# Side-chain swaps in a minibinder against a bacterial SET domain-containing protein

Target sequence: MDHPLVYVKESVIHGKGLFAKQTIKAGAIIGEIAGKPAADDGPYVLWLDEDSRLAIEVQNVFKYINHNPEPNACYYDDLTVVALRDIEKDEEITHHYGECWDE

Starting minibinder: MDEALELFLEIMSSENSRERRREPLKEFKKVIEKASDMSKEDRAIARVFLILLKRGERPTESYVDLFERARKVFEKYGLAEEFERFLRRLRAAQ

Folding the sequences together gives this model.
């Protein structure tokens, strides 16, 4: 899985994780989630909106993004993954379910 | 004279204004959401900037950089006056 900004390696959090190849500035798009619609929960299933049961089974490198209650990244309903703060080279990229652009 | 940057820095230095930011932030988020022609890149910058303001984290050099990038986005989409009013509302709410 070749990507210009991220790489996959064993994580101290859980299993494999996603890590920065270089500094990524706050507000920058890290990449885009790619996958197929999902009807049920499962490995690599990302829930976009639990009320409407909208989910995607992630099929690209972003399937390895781990959860952290204090994340440095988030995803939006247009499937972009965006940095919430500056992310240093070799820092693990993490998200928190559904918390990026709330009302 | 850069009044918008001075307003931003004043807002971010206040430790007790997070709750008072909620209504102005909610209103300005709707302005951004209605700007449907905004590119993905520009929208990401604008959204993260508002998350910074919502969280009330202490300013750093990277936050000034994010502010400047966000201001350029708002200017590009004709929202400069709305943004200045928003900043003045945030300061007044402190």
């Amino acid at each position: 899985m070749d990507h210009p900004l991220v790489y996959v390696k064993e994580s101290v959090i859980h299993g494999k994780g996603l890590f920065a190849k270089q500094t990524i500035k706050a507000g920058a798009i890290i990449g885009e989630i790619a996958g197929k619609p999902a009807a049920d929960d499962g490995p690599y299933v990302l829930w976009l909106d639990e009320d409407s049961r909208l989910a995607i089974e992630v099929q690209n490198v972003f399937k390895y993004i781990n959860h952290n209650p204090e994340p440095n990244a988030c995803y939006y309903d247009d499937l972009t993954v965006v940095a919430l703060r500056d992310i240093e080279k070799d820092e693990e990229i993490t998200h928190h379910y559904g918390e990026c652009w709330d009302e | 004279m850069d009044e918008a940057l001075e307003l931003f820095l004043e807002i971010m230095s206040s430790e007790n204004s997070r709750e008072r930011r909620r209504e102005p932030l909610k209103e300005f988020k709707k302005v951004i959401e209605k700007a449907s022609d905004m590119s993905k890149e520009d929208r990401a910058i604008a959204r993260v900037f508002l998350i910074l303001l919502k969280r009330g984290e202490r300013p750093t050099e990277s936050y000034v950089d994010l502010f400047e990038r966000a201001r350029k986005v708002f200017e590009k989409y004709g929202l400069a006056e709305e943004f200045e009013r928003f900043l003045r509302r945030l300061r007044a709410a402190q």

All structures and binding changes described here were predicted by computation, and none was checked by experiment.

## Lys40Asn + Ala44Pro + Lys54Gln

The modelled interaction became much weaker, and no reliable bound structure emerged. Two of these helix 3 swaps removed lysines that had formed salt bridges with target Glu32 and Asp102. Proline, replacing an alanine against target Ile29 and Val82, may also have distorted the helix.

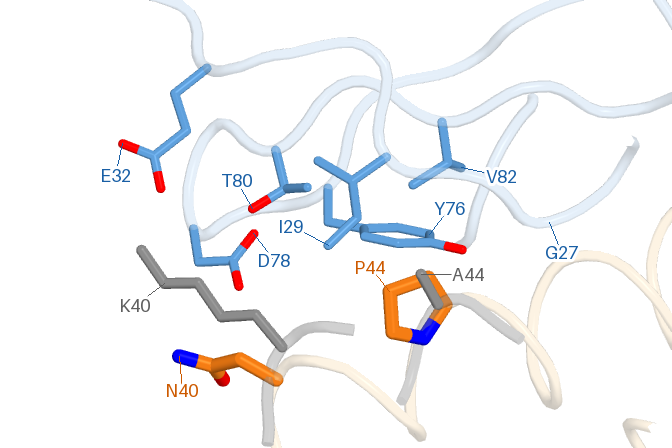
Ala44Pro and Lys40Asn (old side chains gray, new orange) with target Ile29, Glu32 and Val82 (blue). Each close-up shows one of several predicted models, with close polar atoms joined by dashes; the discussion ignores those that don't recur across predictions.

## Glu33Gln + Ile45Arg + Leu50Met + Ile51Phe

This variant had a far weaker modelled interaction and no dependable placement. Binder Glu33 and Leu50 had contacted target Trp101, Ile51 had rested on target Leu84 and Cys100, and Ile45 had grazed target Gly27. Reshaping so much of this largely nonpolar surface may have spoiled the fit.

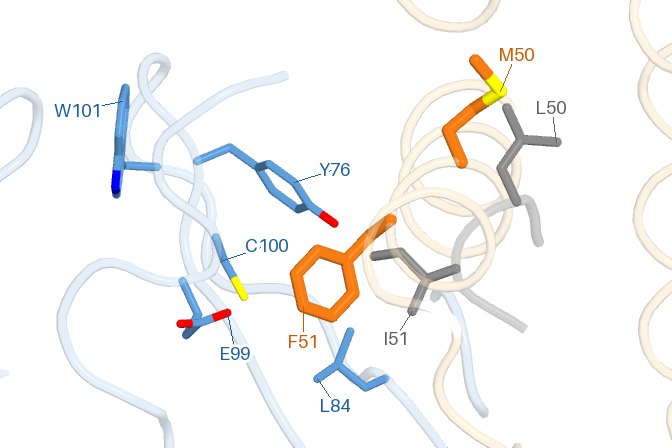
Ile51Phe and Leu50Met with target Leu84, Cys100 and Trp101.

## Ala44Glu + Arg47Phe + Leu66Phe

The modelled interaction weakened sharply, leaving the binder's position uncertain. Glutamate at 44 plausibly brought an unwelcome charge to target Ile29 and Val82. The phenylalanines replaced flexible Arg47, which had lain against target Tyr76 and Trp101, and Leu66, which had covered target Ala26.

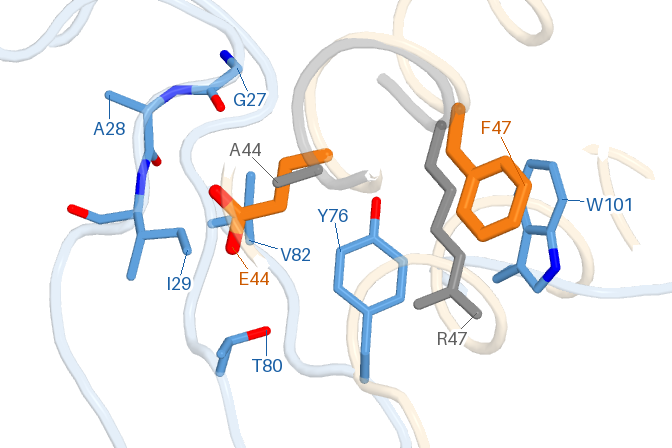
Ala44Glu and Arg47Phe, overlaid on the earlier pose, with target Ile29, Tyr76, Val82 and Trp101.

## Glu33Ser + Ile45Val + Glu68Arg + Arg69Glu

Here the modelled interaction was much weaker. Binder Ser33 lost the hydrogen bond to target Trp101, and Glu69, unable to donate as arginine does, lost the one to the backbone of target Ala26. Val45 still only brushed target Gly27, and position 68 made no lasting contact. New contacts with target Tyr76 and Glu99 evidently did not compensate.

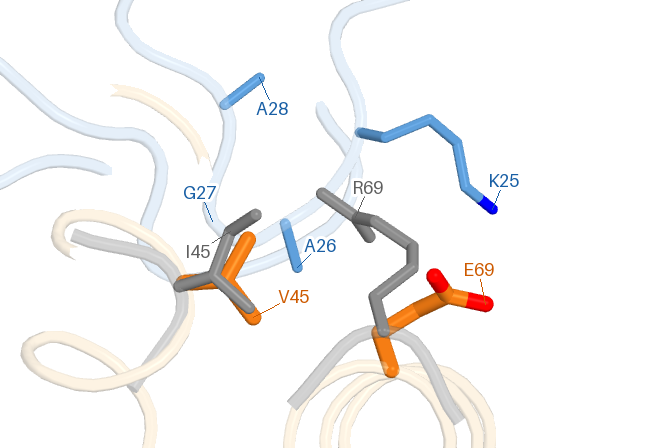
Arg69Glu and Ile45Val with target Lys25, Ala26 and Gly27.

## Lys29Arg + Arg47Phe + Val48Tyr + Leu66Met

A far weaker modelled interaction followed, without a trustworthy complex. Binder Val48 had fitted against target Gly27 and Leu84, where tyrosine may have been too bulky. The other swaps altered residues touching target Tyr76, Trp101, Asp102 and Ala26, so the cause remained open.

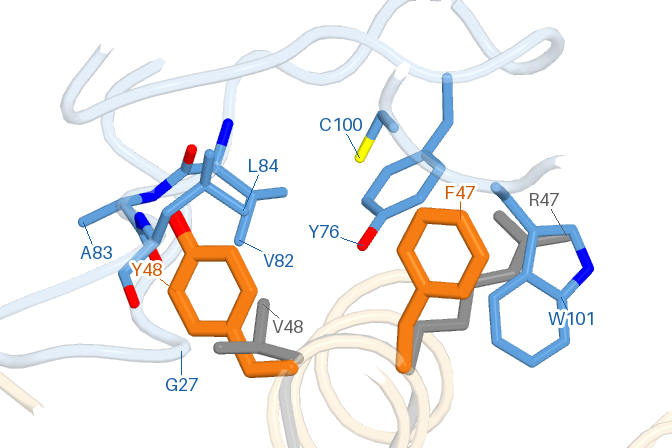
Val48Tyr and Arg47Phe, overlaid on the earlier pose, with target Gly27, Tyr76, Leu84 and Trp101.

## Met12Ala + Lys26Arg + Glu33Asp + Leu52Asn

The modelled interaction grew stronger, and all four swaps entered the working design. On helix 3, Asn52 hydrogen-bonded to the backbone of target Leu84, which leucine's side chain could not do. This bond may have helped, although no swap was tested alone.

The shorter Asp33 gave up the hydrogen bond to target Trp101, while positions 12 and 26 stayed out of steady contact. Elsewhere, binder Leu25 reached target Trp101 and binder Ile51 reached target Tyr76.

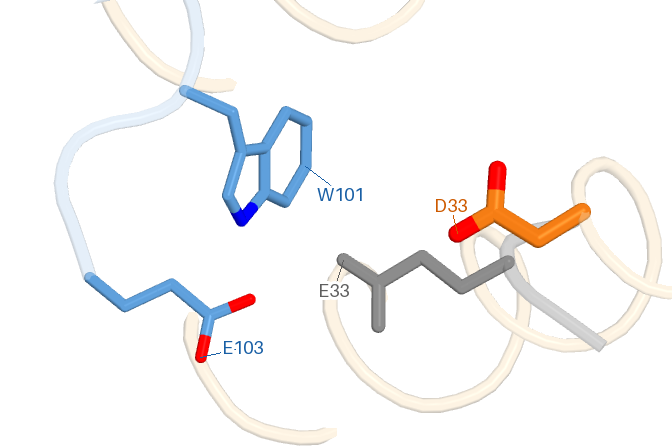
Glu33Asp with target Trp101 and Glu103.

## Leu25Met + Ile51Leu + Asp65Gly

Relative to the new working design, the modelled interaction weakened. Binder Met25 left target Trp101, and Leu51 kept target Leu84 and Trp101 but lost Tyr76 and Cys100. Glycine at 65 removed the salt bridge to target Lys25 and may have loosened helix 4.

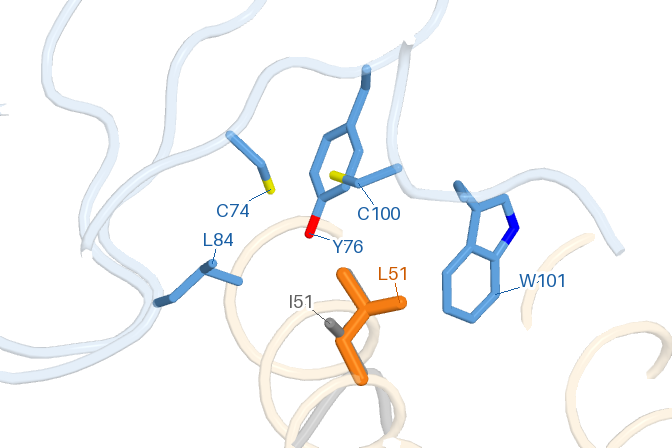
Ile51Leu with target Tyr76, Leu84, Cys100 and Trp101.

## Leu25Gly + Glu41Arg + Leu50Phe + Leu66Met

These swaps greatly weakened the modelled interaction, and no convincing arrangement was found. Both binder leucines against target Trp101 had changed, one losing its side chain and the other gaining a ring, which may have disrupted packing there. A charge reversal beside target Ile29 and a methionine by target Ala26 complicated the interpretation.

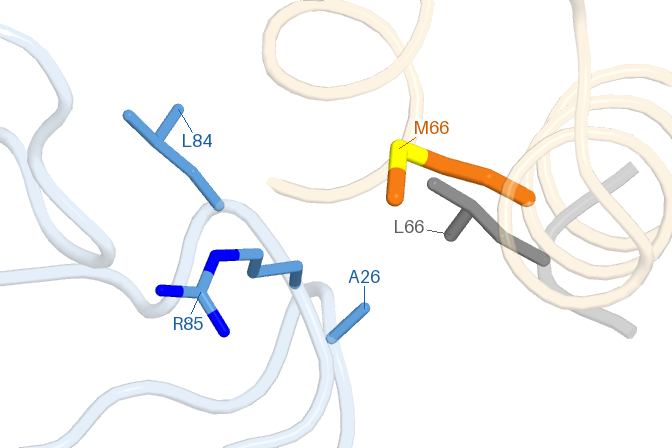
Leu66Met with target Ala26, Leu84 and Arg85.

## Leu25Lys + Ile51Val + Asn52Tyr + Leu66Met

The modelled interaction got weaker. Binder Lys25 lost target Trp101, and the smaller Val51 reached neither it nor target Tyr76. Binder Tyr52 preserved the backbone bond to target Leu84, and Met66 touched target Ala26 and Gly27. The binder also shifted, bringing its Phe8 onto target Leu48, Leu54 and Ile56, so local packing was probably only part of the explanation.

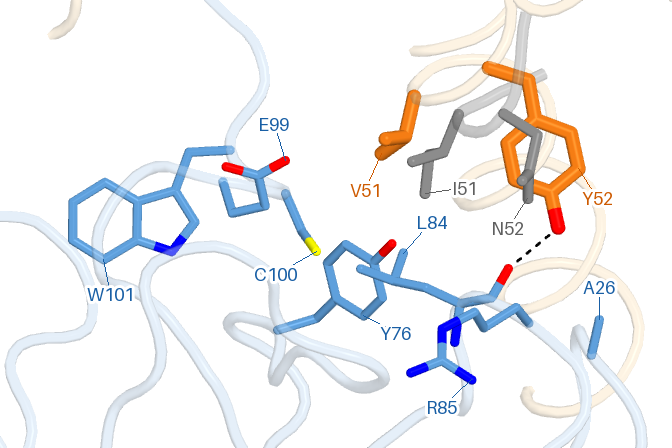
Ile51Val and Asn52Tyr with target Tyr76, Leu84, Cys100 and Trp101.

## Leu25Met + Leu50Gln + Arg55Val

A weaker modelled interaction resulted. Neither Met25 nor polar Gln50 maintained leucine's packing against target Trp101, and binder Lys54 slipped off that ring too, probably leaving it poorly covered. Val55 lost arginine's faint contacts with target Pro71 and Leu84.

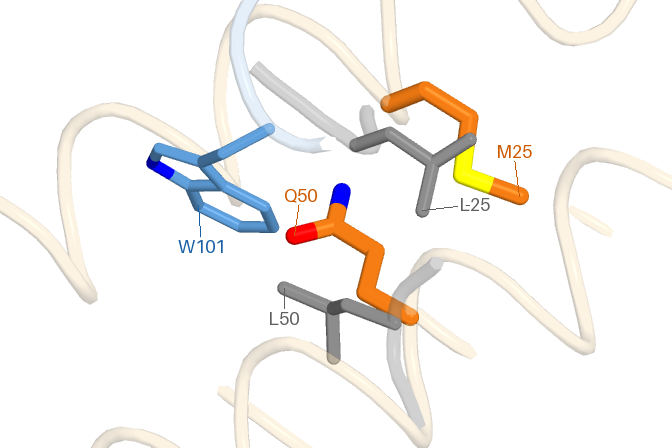
Leu25Met and Leu50Gln with target Trp101.

## Ile45Met + Lys54Tyr + Asp65Glu

This combination weakened the modelled interaction. Binder Tyr54 stayed against target Trp101 but lacked lysine's hydrogen bond to the backbone of target Asp102. Met45 retained the contact with target Gly27, and Glu65 the salt bridge with target Lys25. With other contacts both gained and lost, the missing bond was only a tentative explanation.

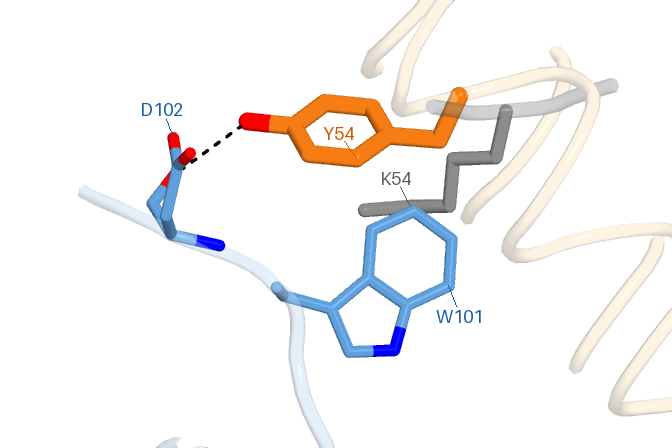
Lys54Tyr with target Trp101 and Asp102.

## Lys29Ile + Leu66Tyr + Arg69Ser

The modelled interaction was far weaker. Binder Ile29 still lay against target Trp101, but Tyr66 and Ser69 both lost hold of target Ala26, giving up nonpolar packing and a backbone hydrogen bond, respectively. This suggested that helix 4 had lost an important anchor.

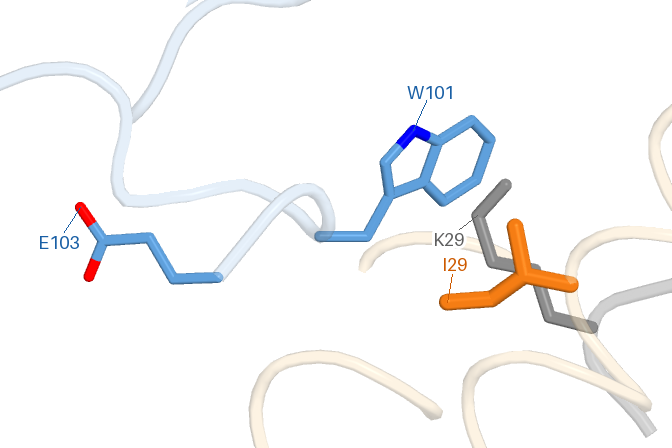
Lys29Ile with target Trp101 and Glu103.

## Glu41Gln + Leu50Thr + Asp65Glu + Arg69Val

Overall, the modelled interaction became weaker. Binder Gln41 gained hydrogen bonds to the backbone of target Gly27 and Ile29, and Thr50 stayed on target Trp101. However, Val69 could not bond to target Ala26, and Glu65, while still paired with target Lys25, approached the like-charged target Asp86. These costs may have outweighed the gains.

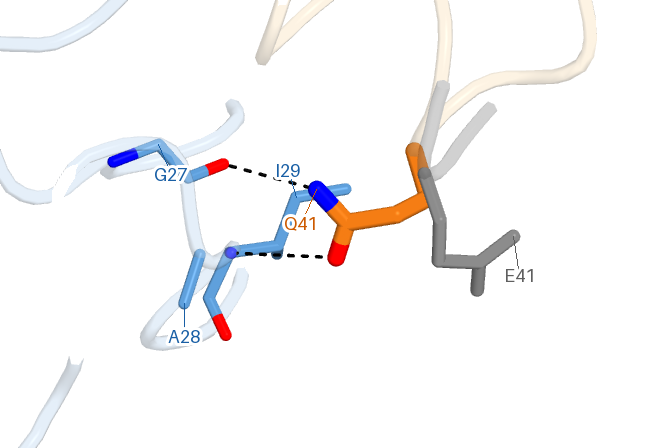
Glu41Gln with target Gly27, Ala28 and Ile29.

## Leu25Trp + Ile51Leu + Leu66Tyr

The modelled interaction weakened greatly. Binder Trp25 touched target Trp101 and Glu103, and Leu51 kept all of isoleucine's partners, so suspicion fell on helix 4. There, Tyr66 scarcely reached target Ala26, and binder Asp65 and Ser62 parted from target Lys25 and Asp86, respectively.

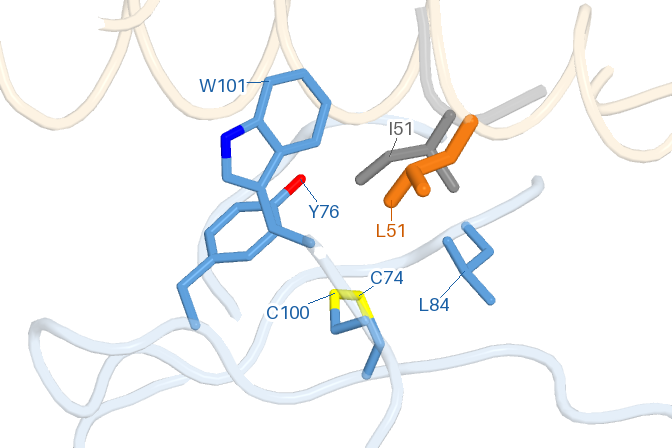
Ile51Leu with target Tyr76, Leu84, Cys100 and Trp101.

## Lys29Asp + Glu41Tyr + Ile51Phe

The modelled interaction was essentially unchanged, and the working design was retained. Binder Asp29 left target Trp101, and Phe51 exchanged target Tyr76 and Trp101 for Glu99. Tyr41's closer packing on target Ile29 and a salt bridge from binder Arg47 to target Asp77 may have offset the broad loss of contact with the tryptophan.

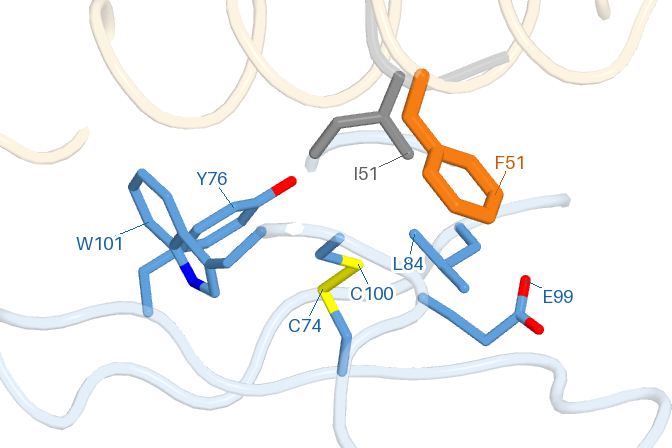
Ile51Phe with target Tyr76, Leu84, Glu99, Cys100 and Trp101.

## Lys29Arg + Ile51His + Lys54Trp

The modelled interaction got stronger, and these swaps joined the working design. Binder His51 nestled among target Cys74, Tyr76, Leu84 and Trp101 while hydrogen-bonding to Tyr76 and Glu99. Its polar ring apparently suited a pocket that offered both packing and bonding partners.

Binder Trp54 spread across target Glu99, Cys100 and Trp101 and bonded to the backbone of Trp101. Binder Arg29 lay against target Trp101 and Asp102, and Arg47 gained salt bridges to target Asp77 and Asp78. The three swaps' separate contributions remained unknown.

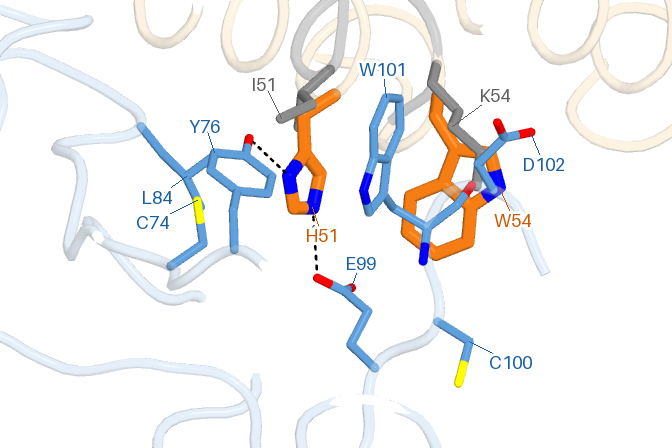
Ile51His and Lys54Trp with target Cys74, Tyr76, Leu84, Glu99, Cys100 and Trp101.

## The resulting design

The best design carried Met12Ala + Lys26Arg + Lys29Arg + Glu33Asp + Ile51His + Leu52Asn + Lys54Trp. Its modelled interaction was far stronger than the starting design's, and its interface was predicted with confidence.

Final minibinder: MDEALELFLEIASSENSRERRREPLREFRKVIDKASDMSKEDRAIARVFLHNLWRGERPTESYVDLFERARKVFEKYGLAEEFERFLRRLRAAQ

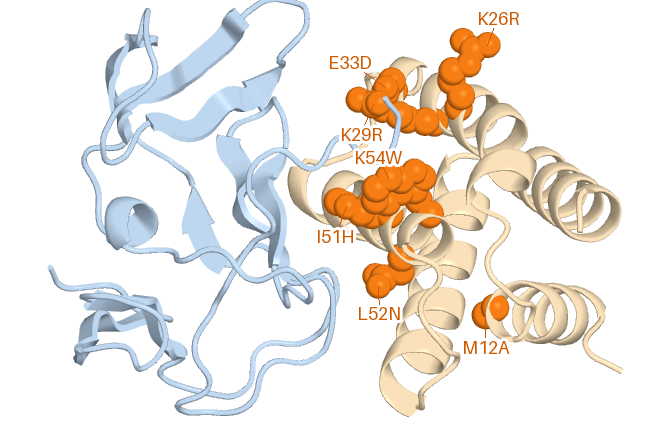
The final complex, with the target pale blue, the binder pale orange and the changed side chains as orange spheres.

## What this target wants from a binder

Because the swaps came in groups, preferences at single positions are inferences. The predictions favor an interface centered on helix 3, with a polar ring at 51 between target Tyr76 and Glu99 and a hydrogen-bond partner at 52 for the backbone of target Leu84. They favor surrounding target Trp101 with tryptophan at 54, leucine at 50 and a long side chain at 29.

Compact nonpolar residues at 44 and 48 suit the patch formed by target Gly27, Ile29, Val82 and Leu84. Around it, binder Lys40 pairs with target Glu32, Arg47 with target Asp77 and Asp78, and Arg55 with target Glu99. On helix 4, the predictions favor Asp65 facing target Lys25, with Leu66 and Arg69 holding target Ala26.

They argue against proline or a charge at 44, aromatic rings at 47, 48 or 66, and replacing Leu50, Asp65, Leu66 or Arg69. Every variant with one of these changes had a weaker modelled interaction.